# Reading a minibinder's interface with a Knr4/Smi1-like protein

The starting design is a 65-residue minibinder that lays two helices against a Knr4/Smi1-like domain-containing protein from Chryseobacterium.

Target sequence: MTIEYMTAVKDNLKINNFINRGFSEEKIQKIESEYNKGNKFPKAFREFLYLAGDFNNFGFDDIEGILKLQELAKEELEITGAKIERPFFAFHQLSGCEYFTFIYLDENTADPKTYICSPYYKSTPGEEFIKYNGFTFTALVNESIHRVKNNIPF

Starting binder: MTLRERRERIYRRVLERMRRNGPERAEYLLREEHAFQRPISKREGLDPEEEKRRLSRYVRERINE

Predicted complex (target, then binder):
């Protein structure tokens, strides 16, 4: 797979004692079949899976955690009566999935914007249920690598 | 759902995530969790330092089990 977006992941195979592990293209295609109706994920996200999908050294969950996160996110949306009307894929969480970070799967872009969903803010005045995270997926990964390398918490 | 039930869910899910990552990496991720939770605790009228200690203790006592 040609790496166009996840160059920082490629260049940081090891951070401290943690070594990234990726998936084969066949494994990525199986995930796309199950979670994106057989359509390809955005190129930047496919590169992340290829380089670090099985284990990443920059603070995202491994694939089992990411796939479980899809279930947790749907559960929190149902509990709060909230909906995300577009196809989405979550990849990071805080506070037991009361806040999760996701991309939309229908933007037809190689490096999508990342968004934060806060399901419990659906009915909370002055708070945003969904907001732009301020980063594209690549930019967010680059920031995460920077923080881990420099021991900077978010 | 009650506030107690919601907190117990959060704690279990945070613990499960920390176990997957192992104890060394979990300490880094807990710092991220605390930094994120601090303003939320203040908004809810809770003591952010006590909430931080409670979650940290819960995870540390159980992470190797």
């Amino acid at each position: 797979m040609t790496i166009e977006y996840m160059t920082a992941v490629k260049d940081n195979l090891k951070i401290n004692n943690f070594i990234n592990r990726g998936f084969s293209e066949e494994k990525i295609q199986k995930i796309e079949s199950e979670y994106n109706k057989g359509n390809k994920f955005p190129k930047a996200f496919r590169e992340f899976l290829y380089l670090a999908g099985d284990f990443n050294n920059f603070g995202f969950d491994d694939i089992e955690g990411i796939l479980k996160l899809q279930e947790l996110a749907k559960e929190e949306l149902e509990i709060t009566g909230a909906k995300i009307e577009r196809p989405f894929f979550a990849f990071h969480q805080l506070s037991g999935c009361e806040y999760f970070t996701f991309i939309y799967l229908d933007e037809n872009t190689a490096d999508p914007k990342t968004y934060i969903c806060s399901p419990y803010y659906k009915s909370t005045p002055g708070e945003e249920f969904i907001k732009y995270n301020g980063f594209t997926f690549t930019a967010l990964v680059n920031e995460s690598i920077h923080r881990v390398k420099n021991n900077i918490p978010f | 759902m009650t506030l107690r039930e919601r907190r117990e869910r959060i704690y279990r899910r945070v613990l499960e995530r920390m176990r997957r990552n192992g104890p060394e990496r979990a300490e880094y991720l807990l710092r991220e969790e605390h930094a994120f939770q601090r303003p939320i605790s203040k908004r809810e009228g809770l003591d952010p330092e006590e909430e931080k200690r409670r979650l940290s203790r819960y995870v540390r006592e159980r992470i190797n089990e």

The binder's first helix presents arginines to the target's acidic D61, E75, E76 and E98. Its second helix runs from the target's F18, past L94 and S95, to Y99 and Y121. All structures and binding effects here come from modeling, and none has been tested experimentally.

Each candidate makes replacements in the binder and is compared with the baseline, the best design up to that point.

## N21→D

What does an acid do late in the first helix? N21→D is predicted to destabilize the complex greatly, and the baseline stays. N21 only grazes the target's D61, while D21 grazes the target's F55. Binder R17 and R25 also lose contacts. These modest changes hardly explain the drop, but repulsion near D61 and D62 on the target is plausible.

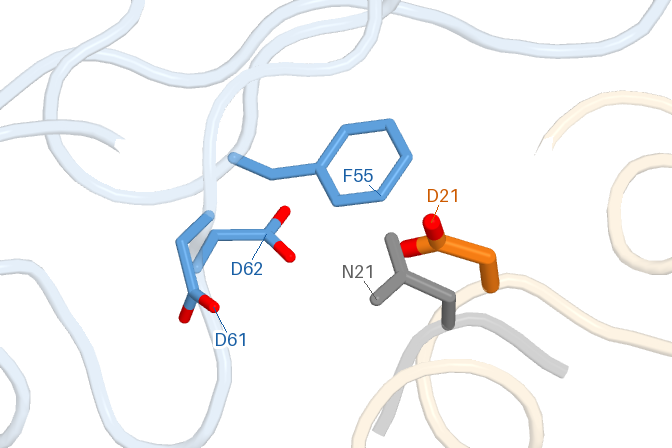
N21→D near target F55, D61 and D62, with the old side chain gray, the new one orange and target residues blue. The close-ups each come from a single predicted structure, whose polar contacts are dashed; the text goes by what most predictions agree on, which may be fewer bonds.

## R25→F + H34→E

How does the second helix take a new ring and a new acid? With R25→F + H34→E, predicted affinity increases, and this becomes the baseline. R25 rests against the target's F18 and N57, and F25 extends that contact to F55, F58 and G59. Position 34 makes no lasting target contact either way. The ring may suit this aromatic patch, though neither replacement is tested alone.

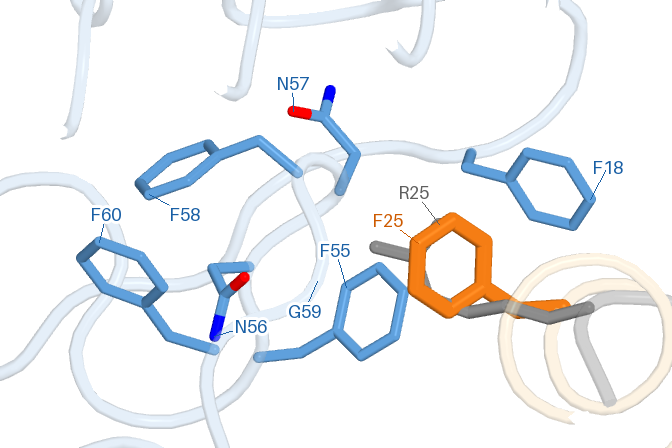
R25→F beside target F18 and the stretch from F55 to F60.

## Y28→F

Does this second-helix tyrosine need its hydroxyl? Y28→F ranks worse and is dropped. Y28 lies against the target's V148 and P153, whereas F28 keeps only V148. Nearby binder F25 also loses the target's F58 and G59. The hydroxyl has no evident hydrogen bond to the target, so it may instead help position the ring.

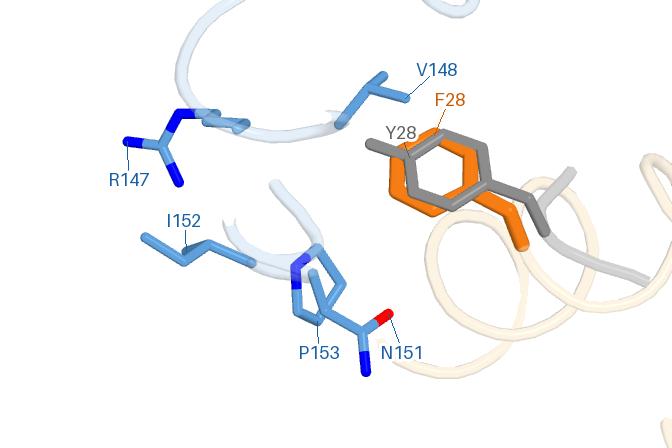
Y28→F among target R147, V148, N151 and P153.

## R9→E + E16→Y

What follows a charge reversal and an added ring in the first helix? Predicted affinity decreases with R9→E + E16→Y, so neither is kept. R9 forms a salt bridge with the target's E76 and a hydrogen bond with its Y120, while E9 holds on to nothing. Position 16 stays off the interface. An acid facing acids is the likelier cause.

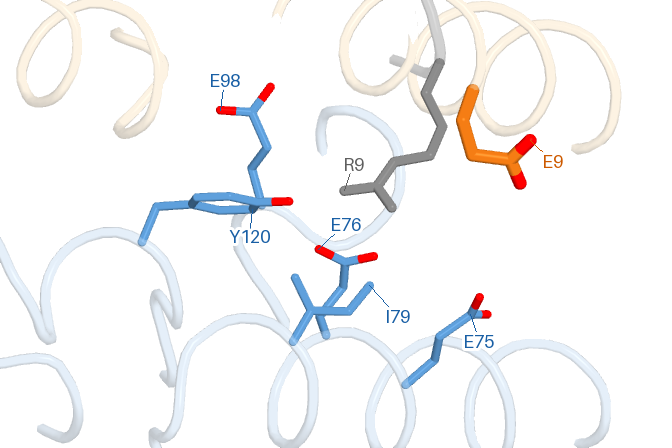
R9→E near target E75, E76, E98 and Y120.

## R17→I + E24→K + F25→H

What happens when both helices change near the turn between them? R17→I + E24→K + F25→H ranks far worse and is discarded. No reliable bound arrangement emerges, so the new contacts are unknown. In the baseline, R17 pairs with the target's D61 and hydrogen-bonds to its G59 and Q93 backbone, while E24 and F25 meet its F18. Isoleucine cannot make those polar links, but the blame cannot be divided.

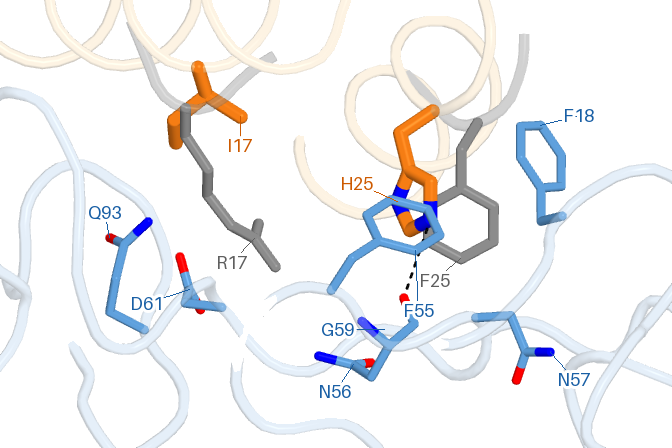
F25→H and R17→I around target F18, F55, G59, D61 and Q93.

## R43→K

Can lysine stand in for arginine late in the second helix? R43→K leaves predicted affinity essentially unchanged, and the baseline keeps R43. Both residues lean on the target's Y121, and K43 adds a salt bridge with its E127. An ion pair at the rim competes with water, which may explain why it brings no clear gain.

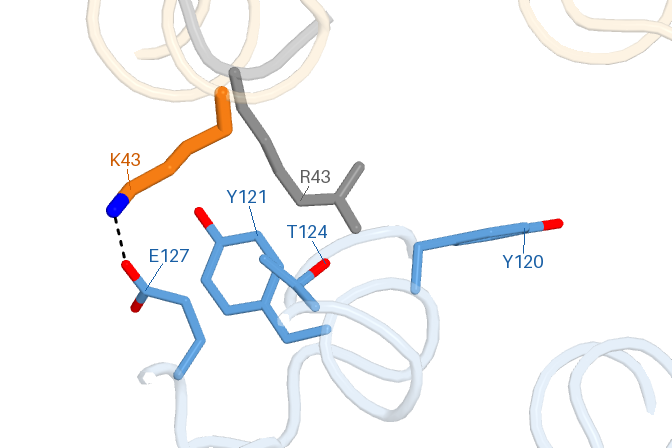
R43→K beside target Y121 and E127.

## R6→L + F36→L

How does a leucine in each helix fare? R6→L + F36→L is predicted to destabilize the complex and is set aside. L6 keeps R6's contact with the target's Y120 but cannot form its salt bridge with E98. F36 touches the target's L94, S95, Y99 and F154, and the smaller L36 reaches only L94 and Y99. Either loss could matter.

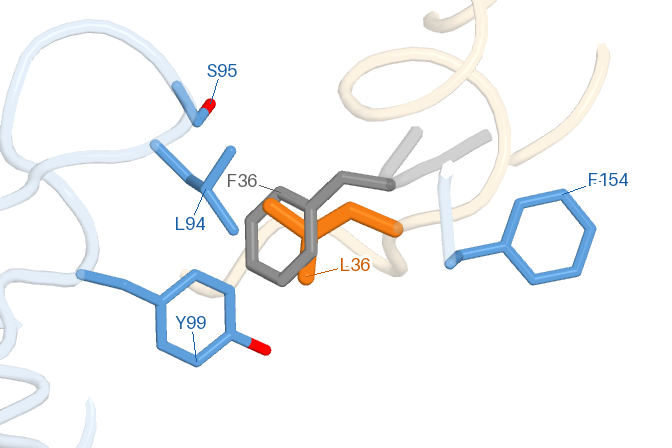
F36→L among target L94, S95, Y99 and F154.

## A35→R

What does a long side chain do midway along the second helix? A35→R ranks about level, so alanine stays. A35 sits against the target's terminal F154, while R35 hydrogen-bonds to the backbone of P153 and F154. The new bonds may only offset the cost of immobilizing a flexible arginine.

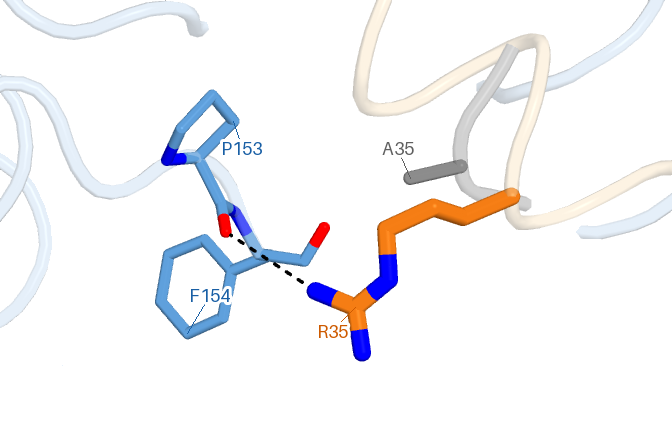
A35→R next to target P153 and F154.

## E32→H

Can histidine replace this second-helix glutamate? Predicted affinity decreases sharply with E32→H, and it is rejected. E32 fits between the target's L94 and P153, but the H32 candidate cannot be placed on the target with any certainty. A rigid ring may fit poorly here, or the charge may matter. The contacts do not say which.

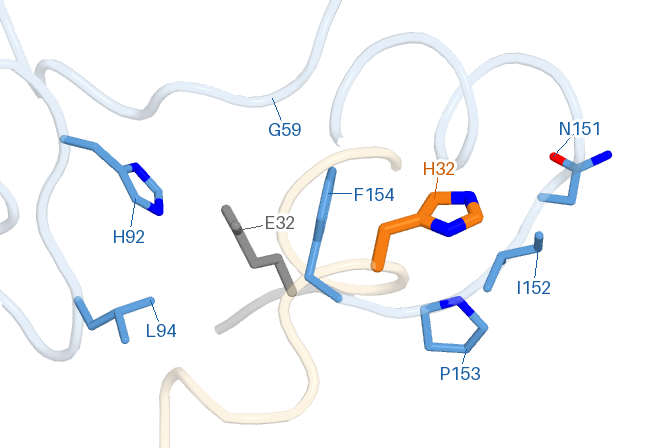
E32→H near target H92, L94, P153 and F154.

## E33→R + I40→L

What comes of reversing a charge and reshaping a nonpolar residue in the second helix? E33→R + I40→L ranks far worse, leaving the baseline in place. E33 contacts the target's L94 and hydrogen-bonds to its S95 backbone, while I40 only brushes S95 and E98. The candidate has no dependable binding geometry. Arginine cannot accept a backbone hydrogen bond as glutamate can, making it the stronger suspect.

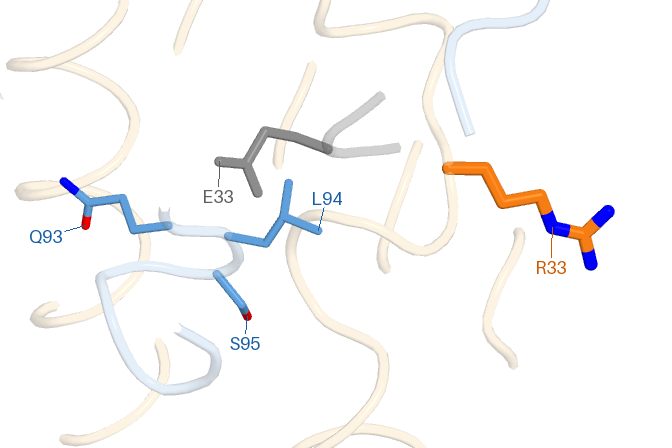
E33→R, overlaid on the baseline's pose, beside target Q93, L94 and S95.

## R20→K

Are the two basic residues interchangeable late in the first helix? R20→K is predicted to destabilize the complex, so R20 remains. Arginine bridges the target's D61 and D62 and touches its G65, whereas lysine engages only D62. Arginine's broad charged tip probably covers this acidic stretch better.

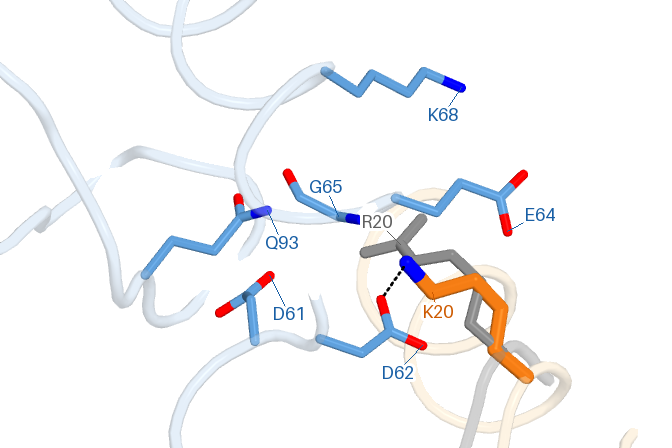
R20→K near target D61, D62, E64 and G65.

## R9→Y

How does an aromatic ring do at this first-helix position? With R9→Y, predicted affinity decreases, and the replacement is dropped. Y9 gives up R9's links to the target's E76 and Y120 and merely skims L72. The binder also moves, and its R13 leaves the target's E75, E76 and G96 for D62. Together with the E9 candidate, this suggests that positive charge here helps seat the helix.

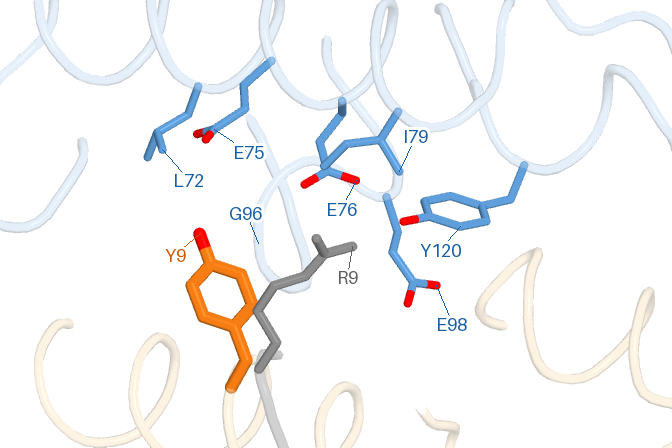
R9→Y among target L72, E75, E76 and Y120.

## I40→R

What if this nonpolar second-helix residue becomes charged? I40→R is predicted to stabilize the complex and is carried into a new baseline. Where I40 hardly reaches the target's S95 and E98, R40 hydrogen-bonds to the serine and forms a salt bridge with the glutamate. Binder E32 and P39 also gain the target's F154, though R20 loses its bridge to D61. A long, positive side chain appears to match this polar spot.

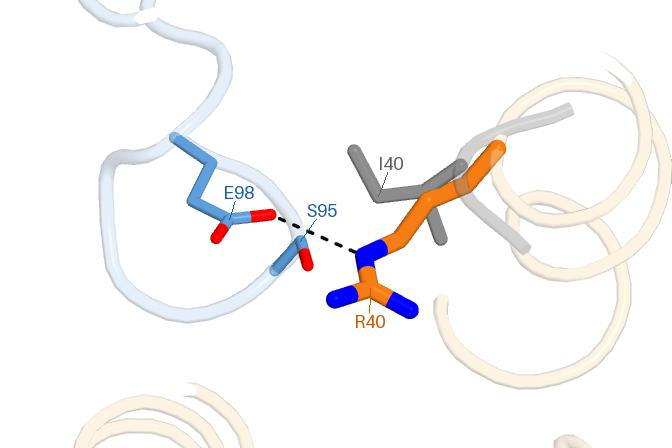
I40→R beside target S95 and E98.

## I10→M + F36→N

How do methionine in the first helix and asparagine in the second compare? I10→M + F36→N ranks worse and is not retained. M10 keeps I10's contact with the target's S95 but loses E98. N36 still touches the target's L94 and hydrogen-bonds to S95, yet gives up Y99 and F154. A small polar group probably cannot replace the ring's surface, although M10 may contribute.

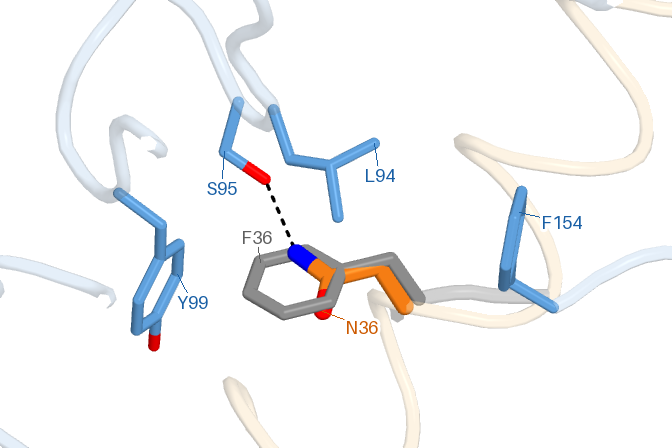
F36→N among target L94, S95, Y99 and F154.

## F25→R + I63→L

What does restoring arginine do alongside a change in the binder's tail? Predicted affinity decreases with F25→R + I63→L, and the baseline holds. R25 trades the ring's broad contact for the target's F55 and a hydrogen bond to its F60 backbone. Binder Y28 and R31 lose the target's P153, and position 63 stays clear of the interface. The trade may be unfavorable in this setting, but an indirect effect of L63 is possible.

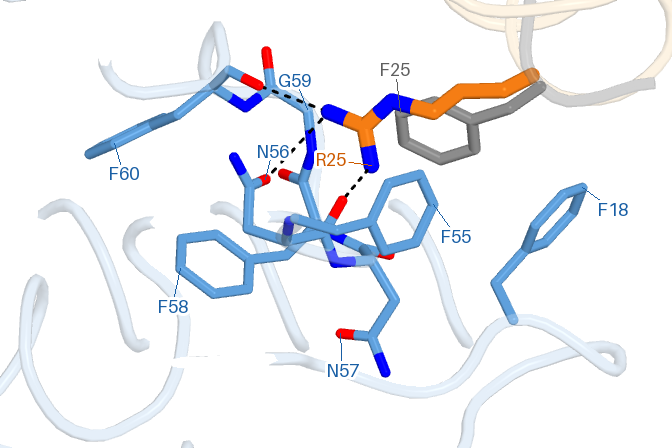
F25→R beside target F18, F55, N56 and F60.

## R17→Y + F36→M

How do a first-helix tyrosine and a second-helix methionine fare together? R17→Y + F36→M is predicted to destabilize the complex severely and is discarded. Y17 preserves the hydrogen bond to the target's G59 backbone but loses the salt bridge with D61. M36 retains the target's L94 and Y99 without S95 or F154, and the binder settles differently. The missing charge and the missing ring are both plausible causes.

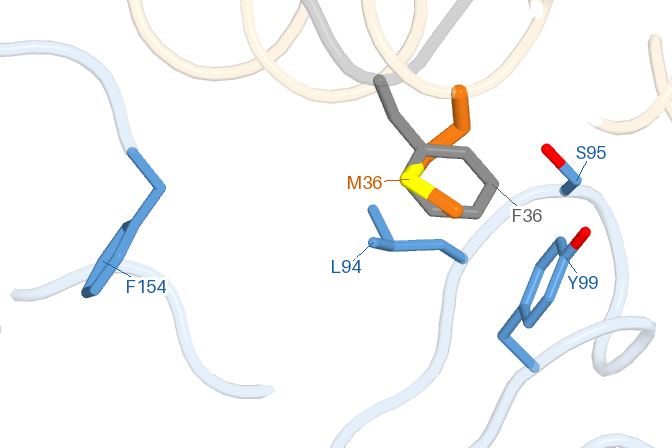
F36→M near target L94, S95, Y99 and F154.

## R6→Y + Y28→H + R31→M

What follows from changing the first helix's start and the second helix's middle? R6→Y + Y28→H + R31→M ranks far worse, and none is kept. Y6 reduces a salt bridge with the target's E98 to a hydrogen bond. H28 has only glancing contact with the target's V148 and N151, and M31 touches N151 without R31's hydrogen bond. Binder A35, F36 and P39 all lose the target's F154, suggesting a wider loosening.

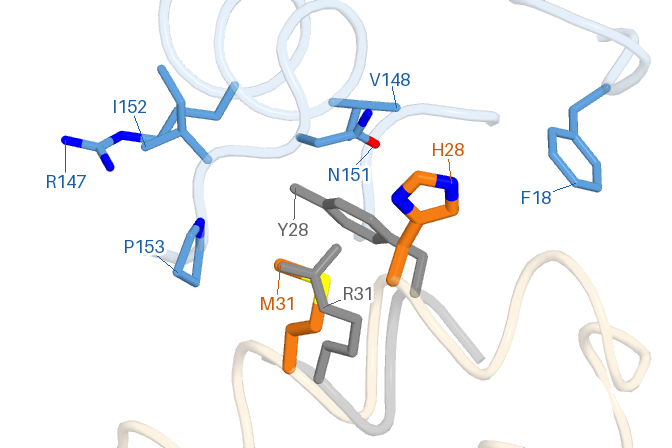
Y28→H and R31→M near target V148, N151 and P153.

## I10→Y + R17→T + F36→Y

How does the interface take three hydroxyl-bearing residues? Predicted affinity decreases steeply with I10→Y + R17→T + F36→Y, so the baseline stands. Y10 loses the target's E98, and the short T17 scarcely reaches its D61. Y36 keeps the target's L94, S95 and Y99, loses F154 and hydrogen-bonds to E98. The binder is displaced, pulling R13 from the target's E75, E76 and G96. The first-helix replacements look more disruptive, though none is isolated.

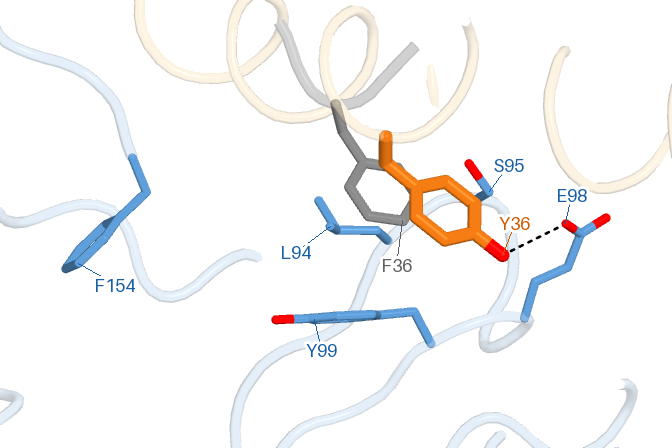
F36→Y among target L94, S95, E98, Y99 and F154.

## F25→R + R31→Q + F36→Y

What do these replacements along the second helix do together? F25→R + R31→Q + F36→Y is predicted to stabilize the complex and becomes the baseline. R25 exchanges the ring's broad coverage for contact with the target's F55 and hydrogen bonds to N56 and the F60 backbone. Q31 meets the target's F154, where R31 engaged N151 and P153. Y36 keeps the target's L94, S95 and Y99 but not F154.

Both R25 and Y36 appear earlier in candidates that rank worse, so their value probably depends on their partners. That does not prove Q31 is responsible.

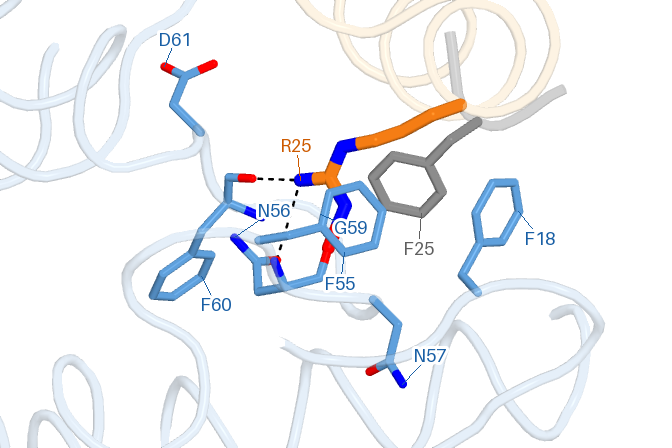
F25→R beside target F55, N56, F60 and D61.

## The resulting design

This last baseline is the best overall and ranks far better than the start, with a well-defined modeled interface. It carries R31→Q + H34→E + F36→Y + I40→R, and position 25 is arginine again.

Final binder: MTLRERRERIYRRVLERMRRNGPERAEYLLQEEEAYQRPRSKREGLDPEEEKRRLSRYVRERINE

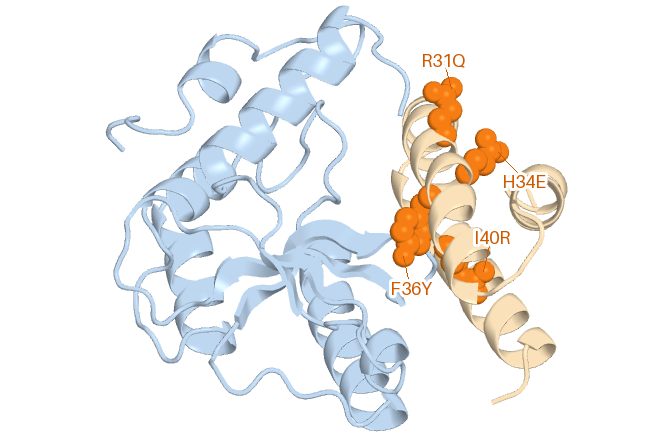
The final complex, with the target pale blue, the binder pale orange and side chains that differ from the start as orange spheres.

## What this target wants

The predictions favor positive side chains facing the target's acids. Binder R9 and R13 meet E75 and E76, R17 meets D61, and R6 and R40 meet E98. Arginine also ranks above lysine at position 20. Single replacements support R9, R20 and R40 directly. The case for R6 and R17 rests on combined replacements, and R13 is never varied.

Along the second helix, the predictions favor tyrosine at 28 against the target's V148, and an aromatic ring at 36 against its L94, S95 and Y99. Glutamates at 32 and 33, beside the target's L94, are worth keeping, as is isoleucine at 10 by its S95. Position 25 can use phenylalanine for surface contact or arginine for hydrogen bonds, depending on the rest of the binder. Positions 35 and 43 tolerate the basic replacements tried, without gain.

The predictions argue against acids at binder positions 9 and 21, tyrosine at 9, histidine at 32 and reversed charge at 33. Every candidate that removes R17 or the ring at 36 also ranks worse, though always with other replacements present.